Editing a minibinder against a 23S rRNA-intervening sequence protein

A methionine on one of the target's helices lay under a cluster of binder side chains, near a stretch rich in alanine and glycine. The target was a 23S rRNA-intervening sequence protein from Bacteroidota, possibly a single domain of it, and the binder was an 84-residue helical miniprotein. Every structure and outcome here came from computational prediction, and none was measured in an experiment.

Target sequence: MSRLDKAHNLPLYQKAELIFKLVESLVASLPEEDSYLQDTKHMMREDAMMILAKIVGAEGGDLYSIRMQNAAIIREHAMHLYVQVGSLRMHQNYKELEYVQLIRKEIDNFRLLFIEWVENFDTNNHIWDEWGLFNPPGAIPPSEEDSHDDSFDPNDFFDDDDFSDYDDDEK

Starting binder: DELREIIYEVFDPDLSEDEVDKIEEFIIKELNKIKDEADQIENPTEQERQKLLAKLLILLSFLLDTGRYVRRRRENARRRRRRR

The predicted pose of the binder on its target:
């Protein structure tokens, strides 16, 4: 079972998939002649898609900084989706207000799963983030004078065999 | 071919031929799954098209971030060897 297949089994991913389906059902009911509602439809679709794609991206490897980068993108799209879905309440041509509340409720539930997911990121599996955004607690910059010293956690990764990690990571 | 060049660029220029072959095989397999799903739908609804697009974006996101992972590990391994 590949990492791609394993990502689809995450409770977080399954919730995002439900949200994607709910968004697709909502946008199917929007009148095509209203340009505001069509713009909102495209934004909500993009947000729901990006959430799914970035969960899988964060599962493509286990380096802390890369996973946190994807998590930040997921949060941004989930917050934007929450706002965009809610904006439909202010539009006089839209009448399905219970559907808005359903999607927002599922985004709230997604947030709880997201928090648990991020808390389980392995802080010991990291390479120093030179941009300073995604270093785990206790990370130490590489020594500039002792560049020949152990670069520390990355020395565990050695030179070779981890391509099986794409499809078979049980080795 | 062009796919193999993209694999080297996204993952790592120092991949062995066996490693490139495995990545290429994975990519082709996953693309064929998506193609086969698309071929079973004669007149896809907009929702069905969006689902297929999402699958393509998910695969791309997986490959780009796995490539970043491999590059970061390989670059660190090369640094470690130079310091031995």

The methionine was the target's M49, contacted by Q50, L53, A54 and L57 on the binder's third helix. That helix ran on past the target's A53, G57 and G60 to the loop residues L63 and I127, while the binder's second helix met target L4. Each mutant was compared with the working design, the best sequence up to that point.

The first mutant combined L57->F and D65->M, and predicted affinity decreased sharply. Binder L57 had rested on target M49, while D65 lay against target G57 and I66 and hydrogen-bonded to N70. Methionine cannot make a comparable bond, and phenylalanine needs more room than leucine. No reliable complex emerged, however, and either edit could have been responsible.

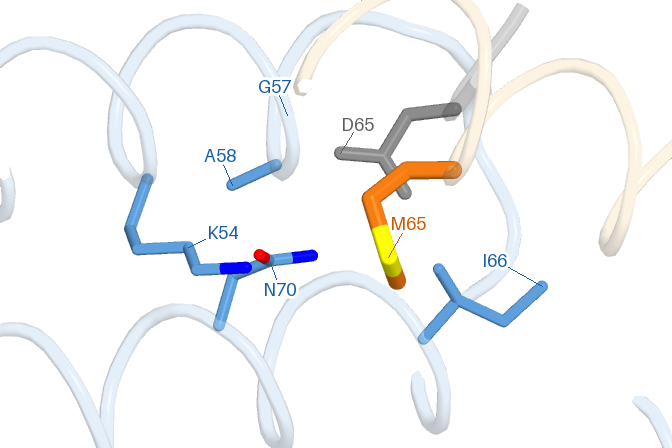
D65->M near target G57, I66 and N70, with the old side chain in gray, the new one in orange and target residues in blue. Here and below, any dashes link polar atoms that lie close in one sampled model; the discussion ignores those that don't recur across predictions.

Pairing D65->Y with T66->L was predicted to be severely damaging. Binder T66 had donated a hydrogen bond to the backbone of target G60, so this pair replaced neighboring small polar groups with bulky ones. The model could not place the mutant with confidence, and the effects of the edits could not be separated.

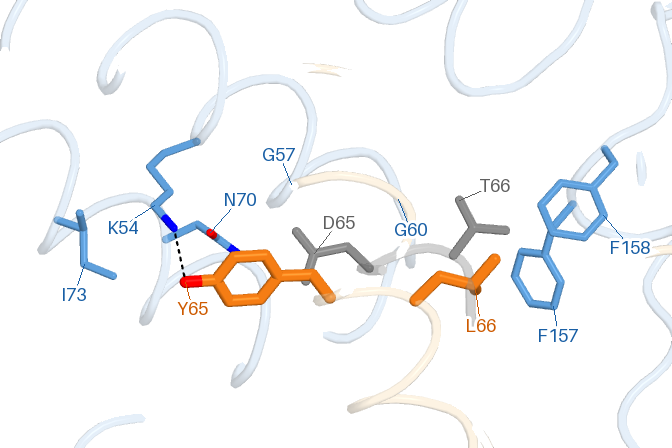
D65->Y and T66->L with target G57, G60 and N70.

With R73->Q, predicted affinity decreased. The arginine had only grazed target I127, and the glutamine settled against L63. The binder shifted, though, and at the far end of the helix its E46 lost a salt bridge to target K41 and its L53 left M49. The new local contact apparently did not make up for those distant losses.

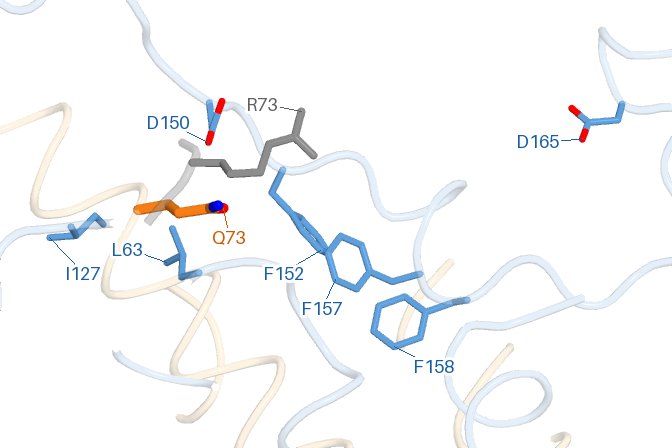
R73->Q with target L63, I127 and F152.

The edits A54->I and V70->E together were predicted to be damaging. Isoleucine kept the alanine's contacts with target F20 and M49, and glutamate brushed target F152, where valine had had no steady partner. The binder moved, breaking the salt bridges from its E46 to target K41 and R45 and bringing its R68 near the similarly charged target K54. Either the added bulk or the added charge might have caused this.

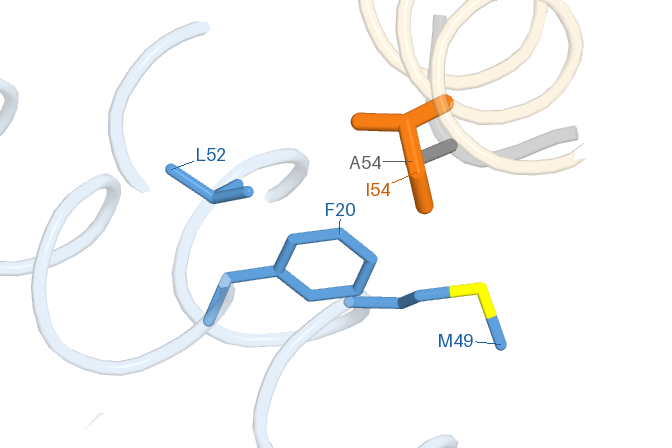
A54->I with target F20, M49 and L52.

Predicted affinity decreased steeply for Q50->K with R72->Q. Binder Q50 had nestled among target E24, R45 and M49, and R72 had leaned on target L63. A lysine at 50 could have been drawn to E24 but repelled by R45. Without a trustworthy model of the complex, neither edit could be singled out.

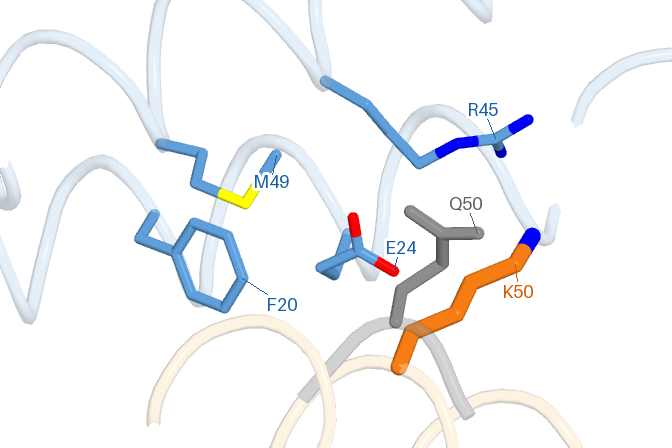
Q50->K with target F20, E24, R45 and M49.

Next came F26->H with T66->V, a combination predicted to be highly damaging. Histidine put a more polar ring where binder F26 had covered target L4. Valine resembles threonine in shape but lacks the hydroxyl that had bonded to target G60. The binder's placement became uncertain, leaving both changes under suspicion.

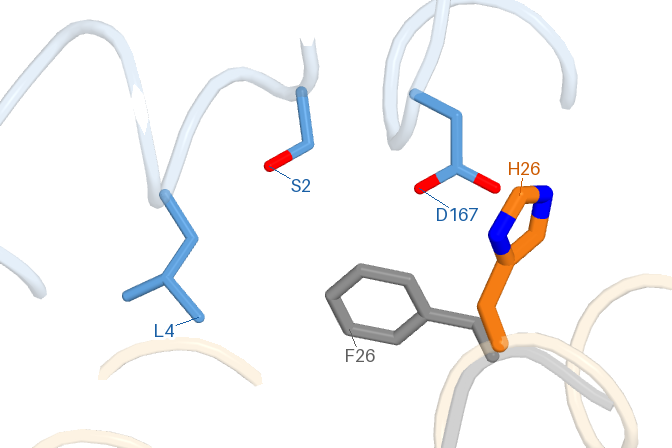
F26->H near target S2 and L4, with the mutant laid onto the earlier design's pose.

The single edit F26->L decreased predicted affinity. Leucine touched target F163 instead of L4, and the hydrogen bond from binder D65 to target N70 disappeared. Being hydrophobic did not seem sufficient here, and the larger phenylalanine was probably better able to reach L4.

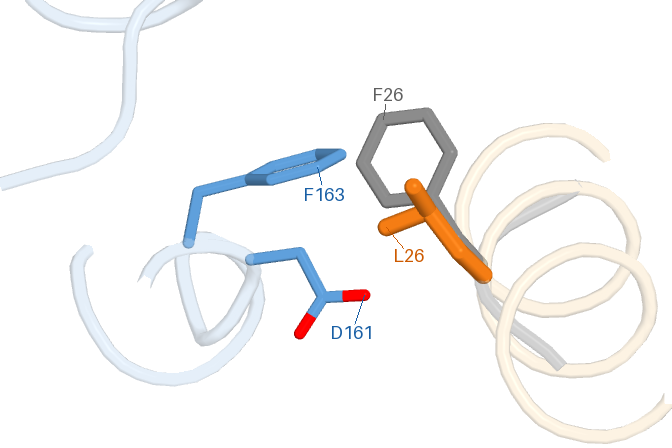
F26->L near target D161 and F163, with the old binder laid onto the new pose.

On its own, T66->I was predicted to be severely damaging. Isoleucine cannot hydrogen-bond to the backbone of target G60, and no dependable binding arrangement was found. Leucine, valine and isoleucine at 66 had now all accompanied the same collapse, which suggested a need for the threonine hydroxyl, although only this mutant isolated the position.

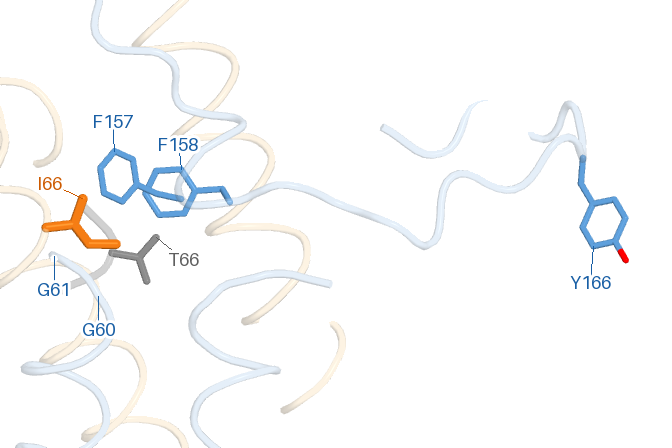
T66->I with target G60, G61 and F157.

E19->D was predicted to be tolerated, with essentially no change. The glutamate, on the binder's second helix, had lacked a steady partner, whereas aspartate touched F152 and P154 in the target's acidic tail. Binder K29 also gained a salt bridge to target D160. These extra contacts brought no clear benefit, and the edit was not kept.

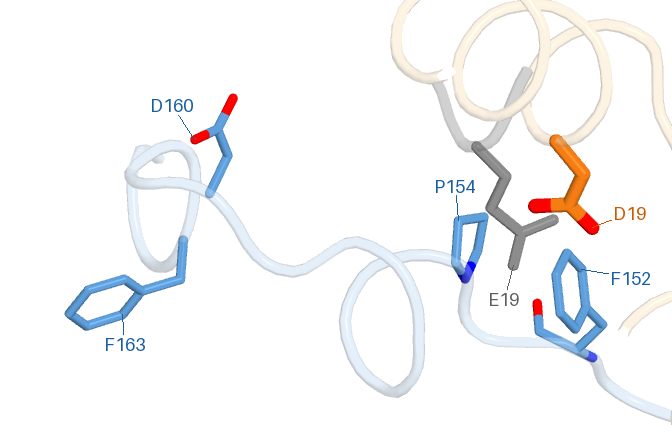
E19->D with target F152, P154 and D160.

When D65->Y was tried alone, predicted affinity decreased. Tyrosine stayed against target G57 and hydrogen-bonded to K54, but it touched N70 without the aspartate's hydrogen bond. Binder E46 again lost its salt bridge to target K41. The ring could evidently fit, but perhaps only by disturbing how the helix sat.

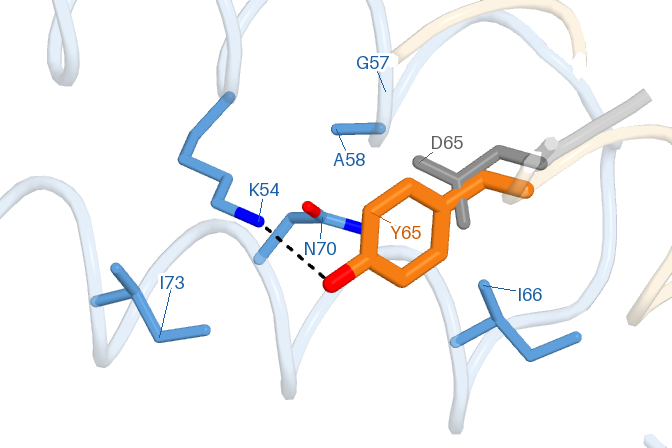
D65->Y with target K54, G57, I66 and N70.

With R72->V, predicted affinity increased. Arginine had contacted target L63, while valine contacted both L63 and I127. A compact nonpolar side chain plausibly suited these aliphatic residues better than a long, charged one. Elsewhere, binder L57 reached target A53, and target D160 paired with binder K29 while approaching the negatively charged E30. This mutant became the working design.

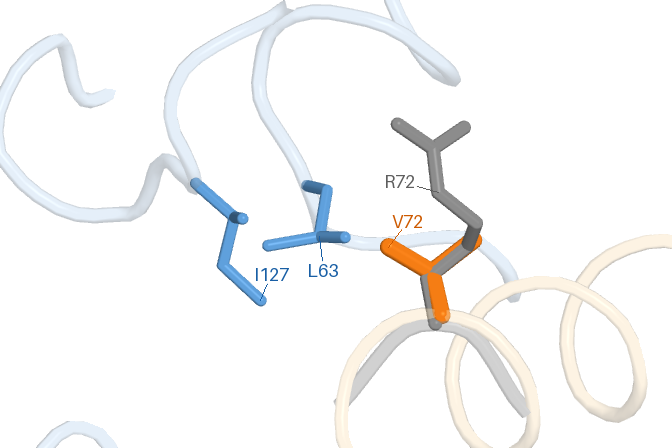
R72->V with target L63 and I127, with the old binder laid onto the new pose.

On that new background, K22->A was predicted to be damaging. The lysine had lightly touched target N155 and D159, and alanine met P154 instead. A distant salt bridge from binder R79 to target E130 also vanished. Positive charge may have been useful beside the acidic tail, though the lysine's faint contacts offered thin evidence.

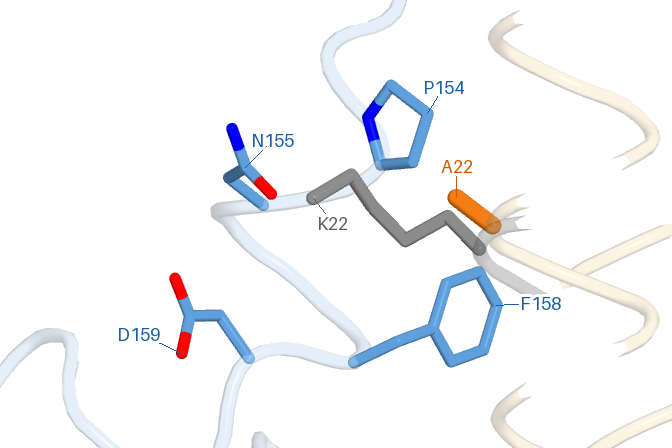
K22->A with target P154, N155 and D159.

Combining D65->N and N76->H was predicted to be advantageous. Asparagine kept the contact with target G57 and the hydrogen bond to N70, while giving up the contact with I66. Histidine lay against target I127, as its predecessor had, and binder E30 no longer sat close to target D160. Removing a charge at 65 may have eased its burial, or the ring at 76 may have covered I127 better. Neither edit was tested alone, and both joined V72 in the working design.

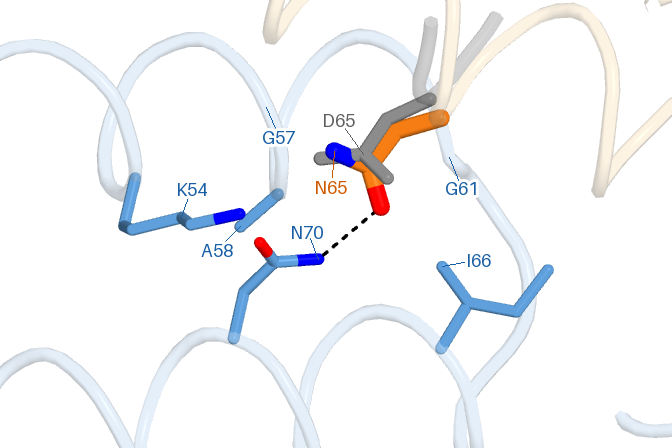
D65->N with target G57, I66 and N70.

N65->G brought a large decrease in predicted affinity. With no side chain, the position lost its hydrogen bond to target N70 and only skimmed G57 and G60. The binder shifted, and its S61 lost a hydrogen bond to the backbone of target A53. Set beside the other variants at 65, this pointed to a short polar side chain able to bond to N70. Glycine may also have loosened the helix.

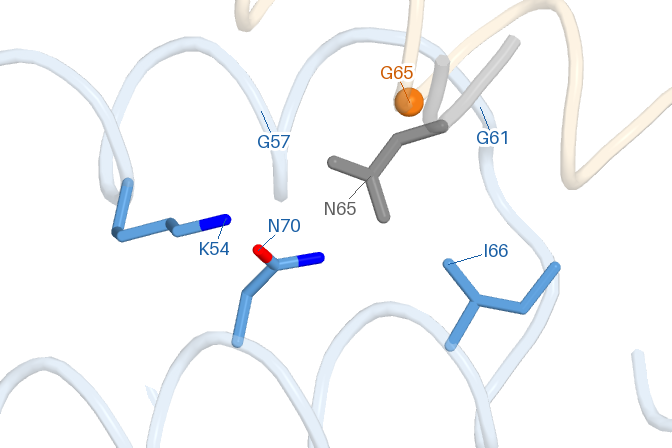
N65->G with target K54, G57 and N70.

The edit V70->G was predicted to be very damaging. Valine and glycine alike made only marginal contact with target F152, so the interface did not explain the result. Glycine's tendency to destabilize helices was one possible cause.

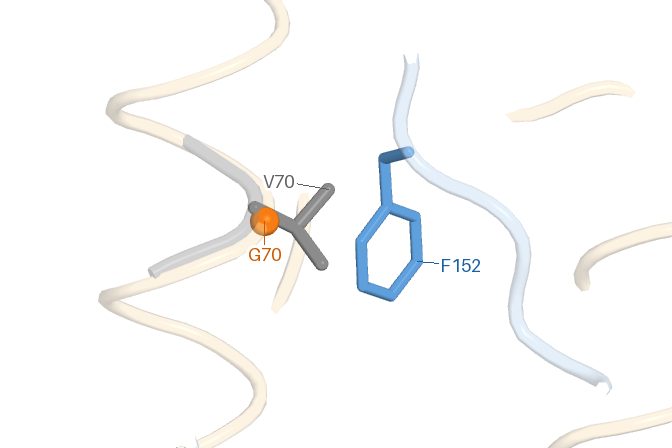
V70->G with target F152.

Predicted affinity decreased with E19->R. The glutamate had been just within reach of target P154, and arginine lay against D165 without a salt bridge. The contacts did not account for the decrease, but adding positive charge near an acidic segment was clearly no guarantee of improvement.

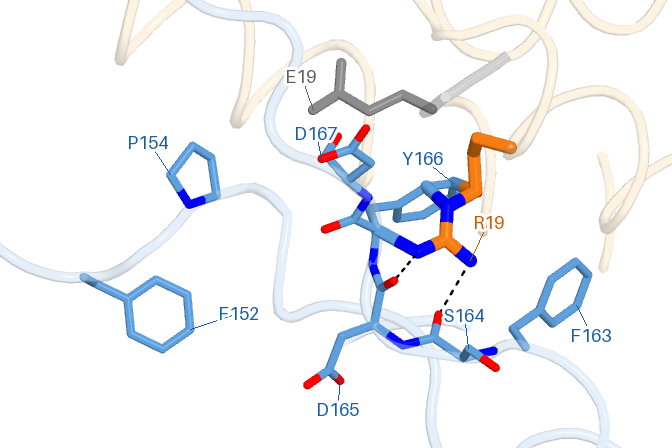
E19->R with target F152, P154 and D165.

K29->R left predicted affinity about the same. The lysine had no steady partner in the working design, whereas arginine hydrogen-bonded to the backbone of target F158. Meanwhile, binder R73 lost its contact with target L63 and its hydrogen bond to N125. Gain and loss may have canceled, and the lysine stayed.

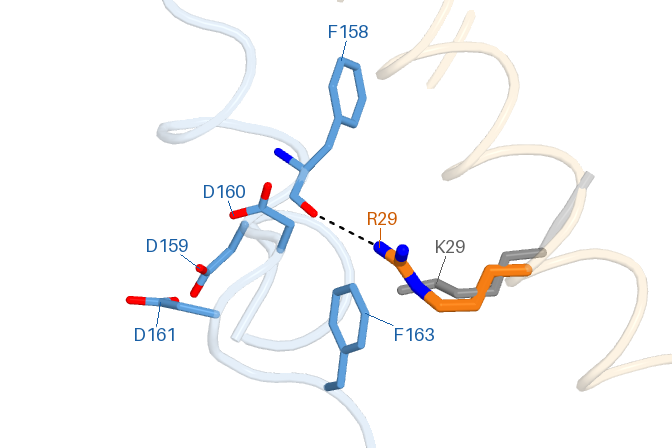
K29->R with target F158, D159 and D160.

A54->V was predicted to be tolerated, without a clear gain. Valine touched target F20 and M49 just as alanine had, while binder E46 lost its close packing against target R45. The site appeared to accept a little more bulk without rewarding it, and the alanine was retained.

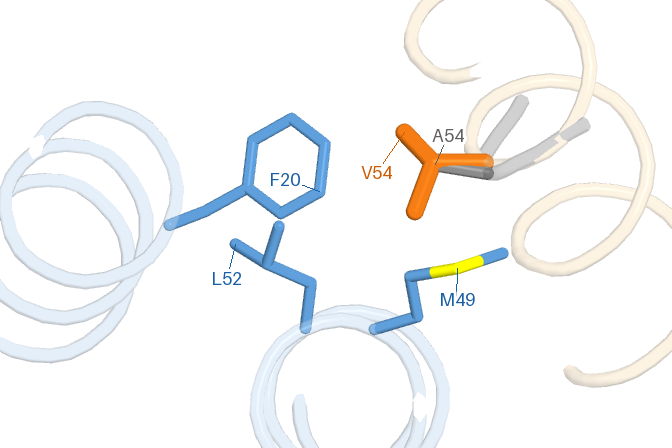
A54->V with target F20, M49 and L52.

The best design overall carried D65->N, R72->V and N76->H. Its interface was modelled with confidence, and its predicted affinity was far higher than that of the starting binder.

Final binder: DELREIIYEVFDPDLSEDEVDKIEEFIIKELNKIKDEADQIENPTEQERQKLLAKLLILLSFLLNTGRYVRVRREHARRRRRRR

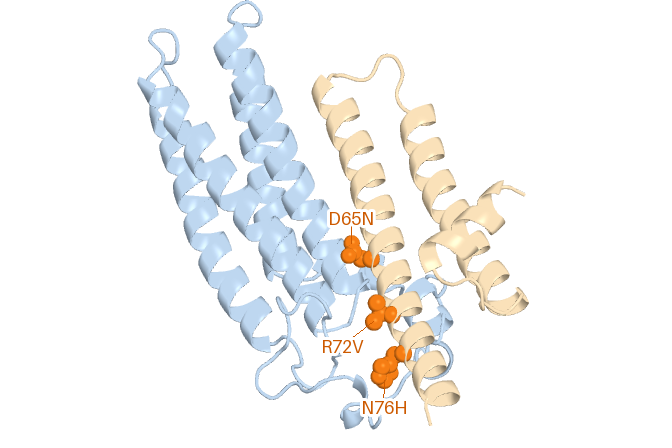
The whole final complex, with the target in pale blue, the binder in pale orange and the side chains that differ from the start as orange spheres.

For this target, the predictions favored a long helix with nonpolar residues at binder positions 53, 54, 57, 58 and 62, covering the surface from target M49 through V56, with alanine sufficient at 54. They favored short polar side chains in the middle: S61 and T66 bonding to the backbones of target A53 and G60, and N65 bonding to target N70. At one end, binder E46 paired with target K41 and R45. At the other, a compact hydrophobe at 72 suited target L63 and I127, alongside R73 and H76. On the second helix, phenylalanine was preferred at 26, against target L4, and lysine over alanine at 22.

The predictions disfavored losing the hydroxyl at binder position 66, a bulky ring at 65, glycine at 65 or 70, and arginine at 19. They also gave little reward for new contacts with the target's acidic tail, especially when established contacts along the main helix were lost.